Interviewer: The target is a PB1 domain-containing protein from Lactuca: MPVWNLSEARGRMISEAEVRLQYGDHPTMFCMLLNHGRKFTDFPGRKYVNGKRHYVDLIDIETFCVHDIDDMMVKLGYIDENLHVEMYYHFRRPLCDLDFGLFALASDDDVRHLAKYVGQHKLIEVYTEHG

The starting binder is an antibody Fv: VH: QVQLVQSGAEVKKPGSSVKVSCKASGGSLNGYLISWVRQAPGQGLEYLGWIFPYLGTAKYNEKFKGRVTITADKSTSTAYMELSSLRSEDTAVYYCARTHALNFDSDNDKIYWGQGTMVTVSS VL: DVVMTQSPLSLPVTLGQPASISCRSSQSLLDDDGDSYFYWFQQRPGQSPRRLIYKASDRSSGVPDRFSGSGSGTDFTLKISRVEAEDVGVYYCMQYLDLSWTFGQGTKLEIK

A model of the two together, with the target as the first chain:
């Protein structure tokens, strides 16, 4: 159903400028940098250390929902019928640090908040944690 | 498995144009680029440009800017490369290749090549 | 514009002996993590190119361990520890900055 593609990120941080070469100025399509497998350290100086990263291409904000992230977690092996783990998702406001720019991604209202950035920013960082 | 099948060989006169097709089967073009490379007889590989068929975004090697146009029809999973104002030095085998832009470094992201299309430019 | 310069352009080698190919980029290919946007390709006679090495030193699946890549930034080397008959072909270095390919001139490896 969804057209988005999950793929392992190489070790370097690809820039938004490079992502924009592929996407142009498309109003609703964007790429997610999905950080997973770890937890944030405590404020202040919050970091997501030694996590794994995947790119998620071809996300259309018009159809994107939090369940898409759940599906990504299933594909990555964090969720199955025998290992039900509470998952917590956040996105980073572009150009902000993790102490003050980290926002929950748990509801349709949170997705509408994320949507404000996808017109101007083609690479959005998302972080996952499990309890 | 993905296959890229290109159109057949062409013989062209100088000053004319050629349009080579590249059809993907057995897989999706969603999230992938189609890149174009040529190889003159006995010479090395030369990059022409790419297209992202899902969105239609394209970029060209500056050497060919103004002469090359790369397009795609995502409903048929086909990309096209058109080279205009042909000269004898454009005689080459033209290849298409499917690559993943953001995961080109990943071993899981294989490059799939078309079989090549010979274009001969002669009087 | 990135220029990729290979040497040698012709490399006759005796079976079982080592081979070495150098490639220099006109500008740094380093990313912020210290990895290089640098690749080695092999093209056997009559075939399409095949990626051998990515990220300057990582071997693609199915590539024998006698192939190794090294280098960073601007200077890169492909080594074959013991050349076999199947290694005949042309070897290209390539860079991938800004989603655009630039190939070196190619090094033709032949068994003498």
């Amino acid at each position: 159903m969804p057209v988005w593609n999950l793929s392992e990120a190489r070790g370097r941080m690809i820039s938004e400028a490079e992502v924009r070469l592929q996407y142009g100025d498309h109003p609703t399509m964007f790429c997610m940098l999905l950080n997973h497998g770890r937890k944030f350290t405590d404020f202040p100086g919050r970091k997501y250390v030694n996590g794994k990263r995947h790119y998620v291409d071809l996300i259309d904000i018009e159809t994107f929902c939090v369940h898409d992230i759940d599906d990504m977690m299933v594909k990555l092996g964090y969720i199955d019928e025998n290992l039900h783990v509470e998952m917590y998702y956040h996105f980073r406001r572009p150009l902000c640090d993790l102490d003050f720019g980290l926002f929950a991604l748990a509801s349709d209202d949170d997705v509408r908040h994320l949507a404000k950035y996808v017109g101007q920013h083609k690479l959005i960082e998302v972080y996952t944690e499990h309890g | 498995q993905v296959q890229l099948v290109q159109s057949g060989a062409e013989v062209k006169k100088p000053g004319s144009s050629v349009k080579v097709s590249c059809k993907a089967s057995g897989g999706s073009l969603n999230g992938y680029l189609i890149s174009w490379v040529r190889q003159a007889p006995g010479q090395g590989l030369e990059y022409l440009g790419w297209i992202f068929p899902y969105l239609g975004t394209a970029k060209y090697n500056e050497k060919f800017k103004g002469r090359v146009t790369i397009t795609a029809d995502k409903s048929t999973s086909t990309a096209y490369m058109e080279l205009s104002s042909l000269r004898s030095e454009d005689t080459a085998v033209y290849y298409c290749a499917r690559t993943h832009a953001l995961n080109f470094d990943s071993d899981n992201d294989k490059i799939y090549w078309g079989q090549g299309t010979m274009v001969t430019v002669s009087s | 514009d990135v220029v990729m310069t290979q040497s040698p352009l012709s490399l006759p080698v005796t079976l079982g002996q080592p081979a070495s190919i150098s490639c220099r980029s006109s500008q740094s290919l380093l990313d912020d993590d210290g990895d290089s946007y640098f690749y080695w390709f092999q093209q056997r006679p009559g075939q399409s190119p095949r990626r051998l090495i990515y990220k300057a030193s990582d071997r693609s699946s199915g590539v024998p361990d006698r192939f190794s890549g090294s280098g960073s930034g601007t200077d890169f080397t492909l080594k074959i520890s013991r050349v076999e008959a199947e290694d005949v072909g042309v070897y290209y270095c390539m860079q991938y900055l800004d989603l655009s390919w630039t190939f070196g001139q190619g090094t033709k490896l032949e068994i003498k």

Where do they meet?

Designer: All structures and binding effects here are computed, not measured. Numbering is sequential along each chain; antibody residues carry HC (heavy chain) or LC (light chain), and unprefixed residues are the target's.

The site includes helical Glu18 and Leu21 to Tyr23, strand residues Met29, Asp57 and Leu58, and loop residues between Val3 and Met13. In CDR-H2, HC Trp50, HC Phe52, HC Tyr54 and HC Leu55 cover a largely hydrophobic patch, while HC Thr57 hydrogen-bonds to the Gln22 backbone. CDR-H3 reaches Ser7 and Asp57, and the light chain meets Arg12 and Leu21.

Interviewer: What does HC A101P do?

Designer: Predicted affinity decreases sharply. HC Ala101 in CDR-H3 only grazes Gln22, yet with proline no reliable binding pose emerges. Proline's ring may restrict the loop's shape.

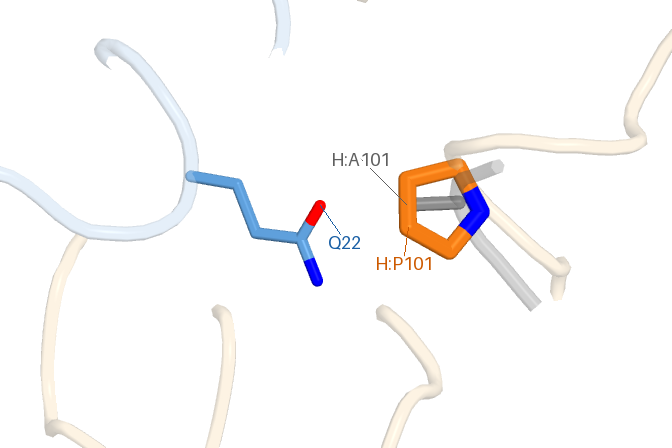
HC A101P near Gln22, with the old side chain gray, the new one orange and the target blue. Here and below, any dashes link polar atoms that lie close in one sampled model; some don't hold up in repeat predictions, and the text doesn't count them.

Interviewer: And LC L99F?

Designer: It is predicted to be very harmful. LC Leu99 in CDR-L3 rests against Leu21, and the variant cannot be placed with confidence. The ring may be too bulky there.

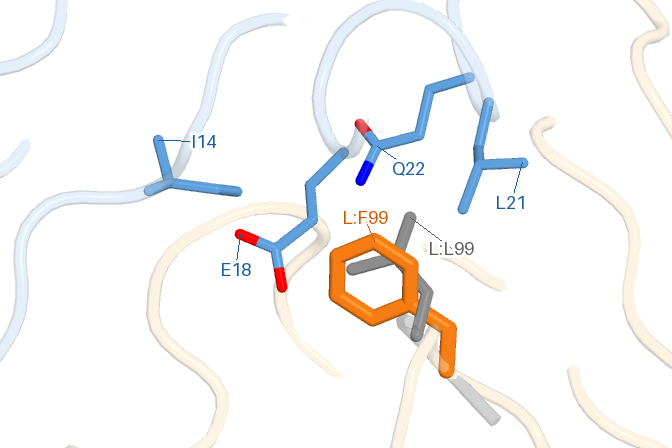
LC L99F with Ile14, Glu18, Leu21 and Gln22.

Interviewer: What about HC H100M with HC S106R?

Designer: Predicted affinity decreases greatly. In CDR-H3, HC His100 brushes Ser7 and Asp57, and HC Ser106 brushes Glu8. The variant's pose is uncertain, and these faint contacts do not explain the loss.

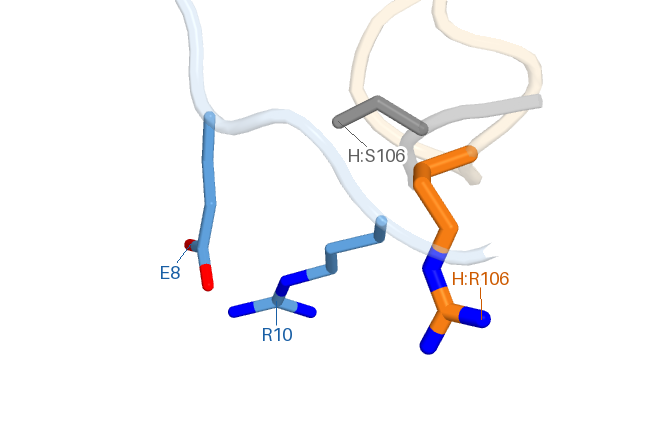
HC S106R with Glu8 and Arg10.

Interviewer: How does LC D31T fare?

Designer: It is predicted to be harmless, with no clear gain, and is not kept. In CDR-L1, threonine packs against Arg12, which aspartate hardly reaches, but LC Leu99 loses Leu21.

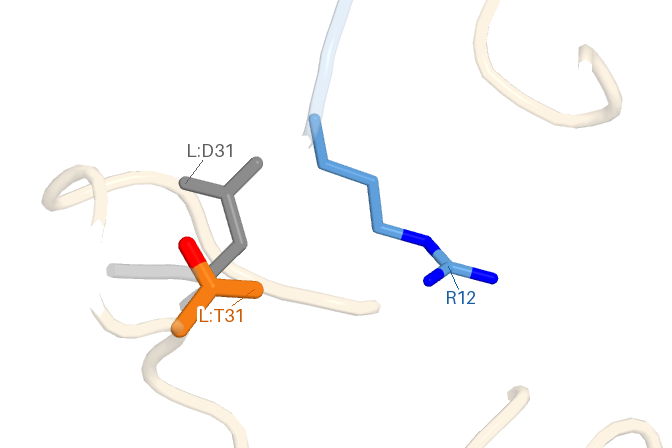
LC D31T beside Arg12.

Interviewer: And HC L102W with HC S106R?

Designer: The pair is predicted to be strongly harmful. HC Leu102 lies against Ile14, Tyr55 and Asp57, while HC Ser106 skims Glu8. No dependable pose remains. Both steps containing HC S106R fare badly, but neither isolates it.

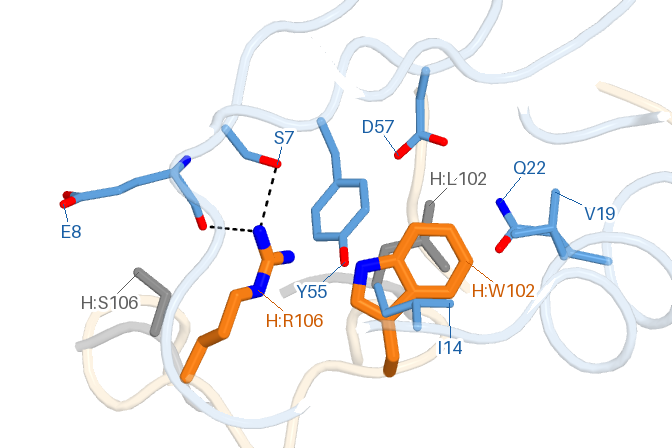
HC L102W and HC S106R with Glu8, Ile14, Tyr55 and Asp57.

Interviewer: What follows from HC F52I, HC D105S and LC Y37F?

Designer: A large decrease in predicted affinity. Beforehand, HC Phe52 covers Gln22 and Leu58, HC Asp105 grazes Arg10, and LC Tyr37 packs against and hydrogen-bonds to Arg12. Losing a ring or a hydroxyl could matter, but the variant has no trustworthy pose to inspect.

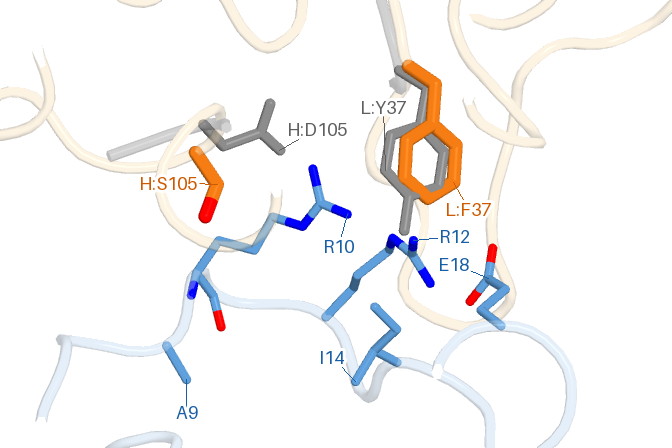
LC Y37F and HC D105S, overlaid on the earlier pose, with Arg10, Arg12 and Glu18.

Interviewer: And LC Y37N?

Designer: Predicted affinity increases, making this the current lead. The smaller asparagine keeps both the packing and the hydrogen bond with Arg12. Backbone hydrogen bonds appear from LC Tyr96 to Arg12 and from LC Asp98 to Glu18, and HC Lys59 replaces LC Leu99 against Leu21. A shorter polar side chain may let the light chain settle closer.

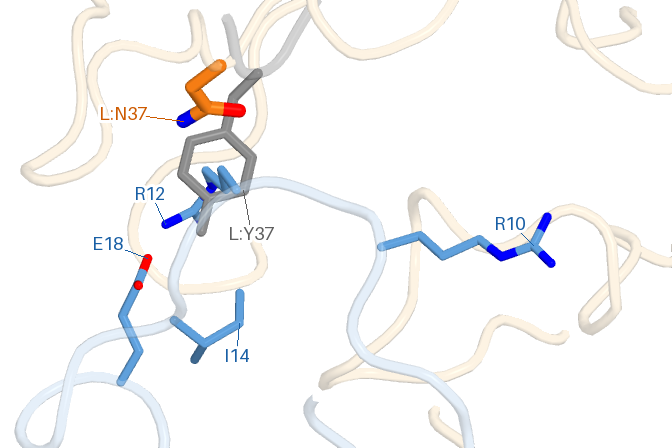
LC Y37N with Arg10, Arg12, Ile14 and Glu18.

Interviewer: What about HC S28T, HC L102F and LC N37A?

Designer: Together they are predicted to be harmful and are dropped. HC position 28 makes no lasting contact either way. HC Phe102 trades leucine's Ile14, Cys31 and Tyr55 for Arg10, Gln22, Tyr23, Asp57 and Leu58. LC Ala37 lets go of Arg12, and LC Tyr96 loses its bond there too.

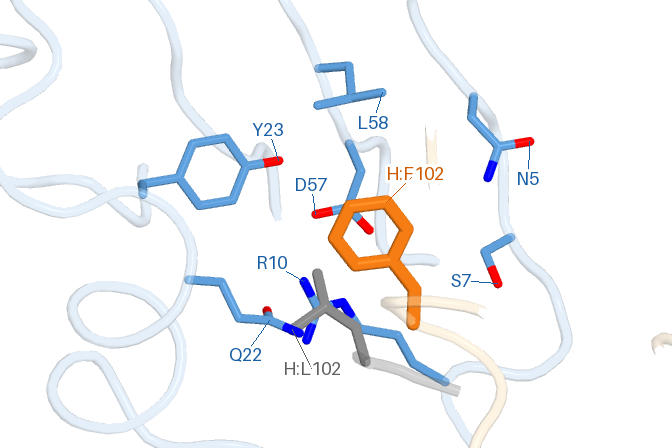
HC L102F with Arg10, Gln22, Tyr23, Asp57 and Leu58.

Interviewer: And HC G31T, HC L102F and HC K110S?

Designer: This step is predicted to be helpful, and all three changes enter the current lead. HC Phe102 again switches partners, reaching Arg10, Gln22, Asp57 and Leu58. HC Thr31, like the glycine, makes only glancing contact, and HC position 110 stays off the target. HC Tyr54 and HC Leu55 gain Met29, though HC Asn103 loses hydrogen bonds to Ser7 and Glu8. The ring plausibly contributes, but this step does not isolate it.

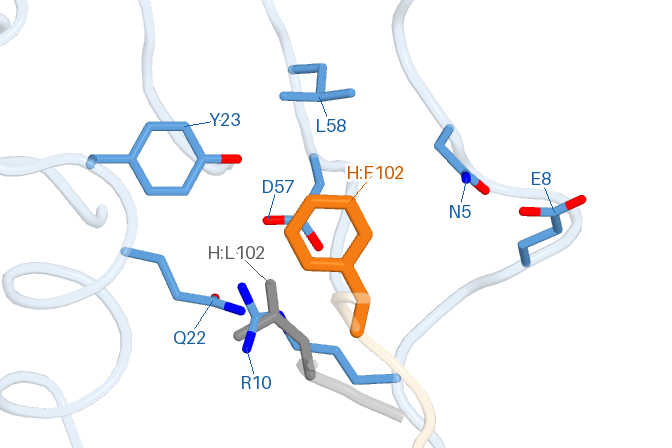
HC L102F among Glu8, Arg10, Gln22, Asp57 and Leu58.

Interviewer: How about HC Y54V with HC A101P?

Designer: Predicted affinity decreases. HC Tyr54 spans Met29 and Leu58, whereas the shorter valine reaches only Leu58. HC Pro101 retains the backbone hydrogen bond that alanine now makes to Gln22, and LC Asp33 loses its bond to the Met13 backbone. Either change could be responsible.

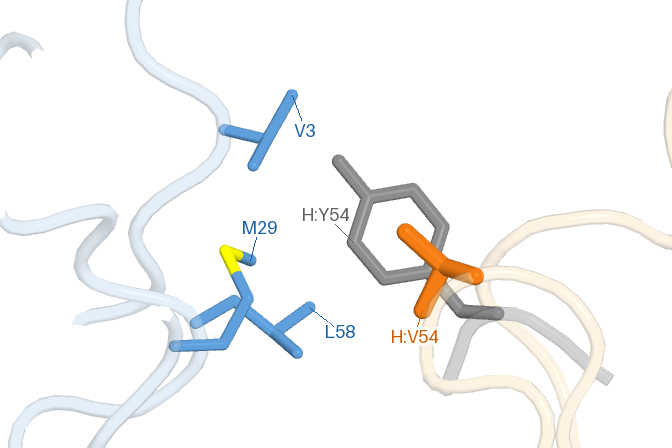
HC Y54V with Val3, Met29 and Leu58.

Interviewer: And HC A101P alone, on the current lead?

Designer: It is predicted to be harmful. Here the backbone bond to Gln22 gives way to simple packing. HC Phe102 gains Ile14 and Val19, but HC Leu55 loses His26 and Leu58, and HC Thr57 loses Tyr23. Proline seems to disturb how the neighboring loops sit.

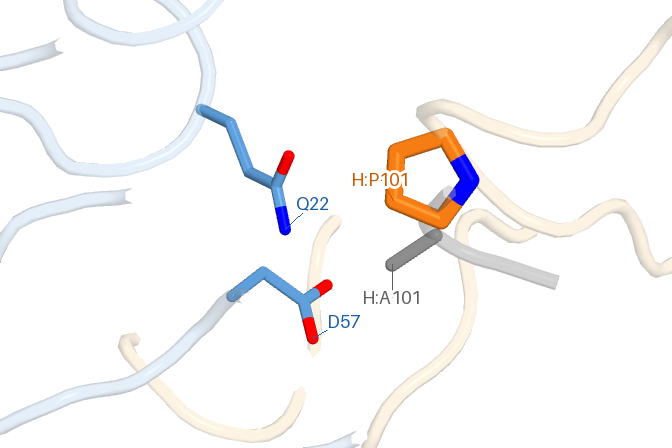
HC A101P with Gln22 and Asp57.

Interviewer: What does LC N37A do by itself?

Designer: Predicted affinity decreases. LC Asn37 only brushes Arg12 in the current lead, and alanine has no stable contact. That small difference hardly explains the result, though it suggests the amide is useful near arginine.

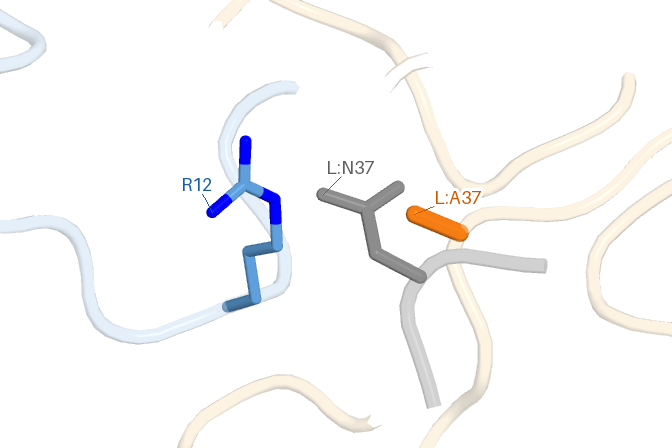
LC N37A beside Arg12.

Interviewer: And HC T31R with HC L33N?

Designer: Predicted affinity increases, and both CDR-H1 changes join the current lead. Where threonine grazes Leu58, HC Arg31 packs against it, forms a salt bridge with Glu8 and hydrogen-bonds to the Val3 backbone. HC Asn33 turns leucine's faint touch on Gln22 into a hydrogen bond. HC Trp50 shifts from Leu21 to Gln22, HC Phe102 gains Tyr23, HC Tyr54 loses Met29, and HC Ala101 loses its Gln22 bond. The new polar pairings appear to outweigh the losses, though their shares are unknown.

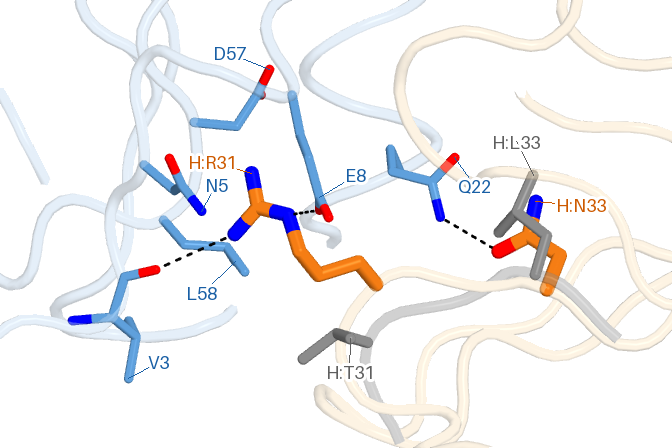
HC T31R and HC L33N with Val3, Glu8, Gln22 and Leu58.

Interviewer: What about HC F52W with HC D105S?

Designer: They are predicted to be very harmful. Tryptophan keeps phenylalanine's Gln22 and Leu58 and adds Tyr23, which HC Thr57 loses. HC Ser105 meets Gly11, whereas aspartate skims Arg12. These contacts do not account for so large a drop.

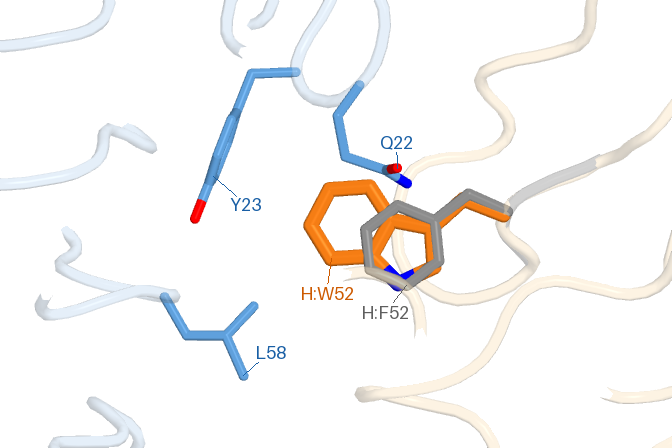
HC F52W with Gln22, Tyr23 and Leu58.

Interviewer: And HC F102Q?

Designer: Predicted affinity decreases steeply. Phenylalanine touches Arg10, Gln22, Tyr23, Asp57 and Leu58; glutamine keeps only Asp57. HC Thr57, HC Lys59 and LC Asp32 also lose packing. This single change suggests that the flat, nonpolar ring anchors the interface in a way a flexible amide cannot.

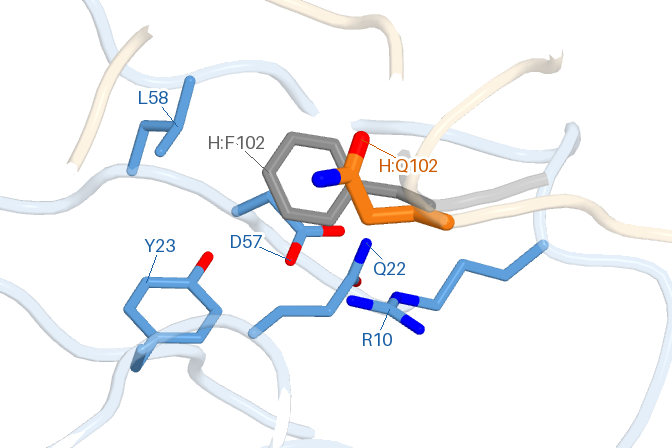
HC F102Q with Arg10, Gln22, Tyr23, Asp57 and Leu58.

Interviewer: How do HC H100Y, HC F102E and HC D105Q fare?

Designer: The set is predicted to be severely harmful. HC His100 and HC Asp105 only graze Glu8 and Arg12, respectively, while HC Phe102 packs broadly. No credible pose results. Replacing the ring with a negative charge near Asp57 is a possible cause.

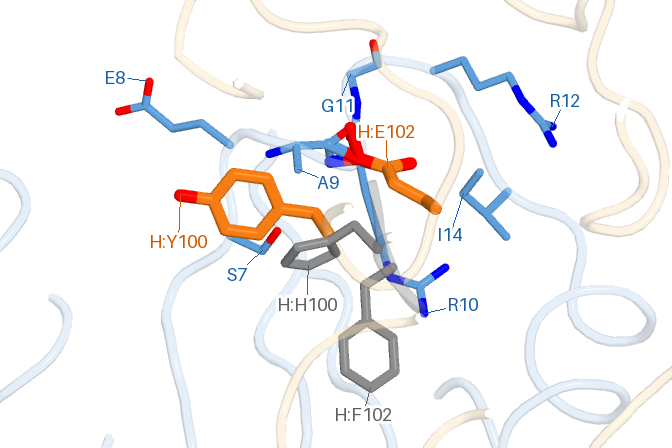
HC F102E and HC H100Y with Ser7 through Arg12 and Ile14.

Interviewer: Which design comes out best overall?

Designer: The one carrying LC Y37N, HC G31R (by way of threonine), HC L33N, HC L102F and HC K110S. Its predicted affinity is far above the start's, and its interface is modelled with confidence. Its sequence is: VH: QVQLVQSGAEVKKPGSSVKVSCKASGGSLNRYNISWVRQAPGQGLEYLGWIFPYLGTAKYNEKFKGRVTITADKSTSTAYMELSSLRSEDTAVYYCARTHAFNFDSDNDSIYWGQGTMVTVSS VL: DVVMTQSPLSLPVTLGQPASISCRSSQSLLDDDGDSNFYWFQQRPGQSPRRLIYKASDRSSGVPDRFSGSGSGTDFTLKISRVEAEDVGVYYCMQYLDLSWTFGQGTKLEIK

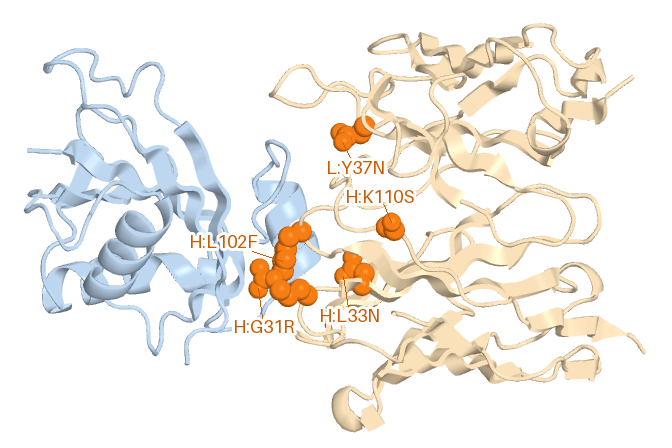
The whole final complex, target pale blue and binder pale orange, with side chains that differ from the start as orange spheres.

Interviewer: So what does this target want from a binder?

Designer: The predictions favor aromatic and aliphatic packing around Gln22, Tyr23 and Leu58, supplied by HC Phe102, HC Phe52, HC Trp50, HC Tyr54 and HC Leu55. Around that core they favor matched polar groups: HC Arg31 by Glu8 together with HC Asn33 by Gln22, HC Thr57 at the Gln22 backbone, and the compact amide of LC Asn37 near Arg12.

They disfavor HC Pro101, HC Gln102, LC Phe99 and LC Ala37. Replacing HC Phe52, shortening HC Tyr54, or introducing HC Trp102, HC Glu102 or HC Arg106 also looks unfavorable, although that evidence comes only from combined changes.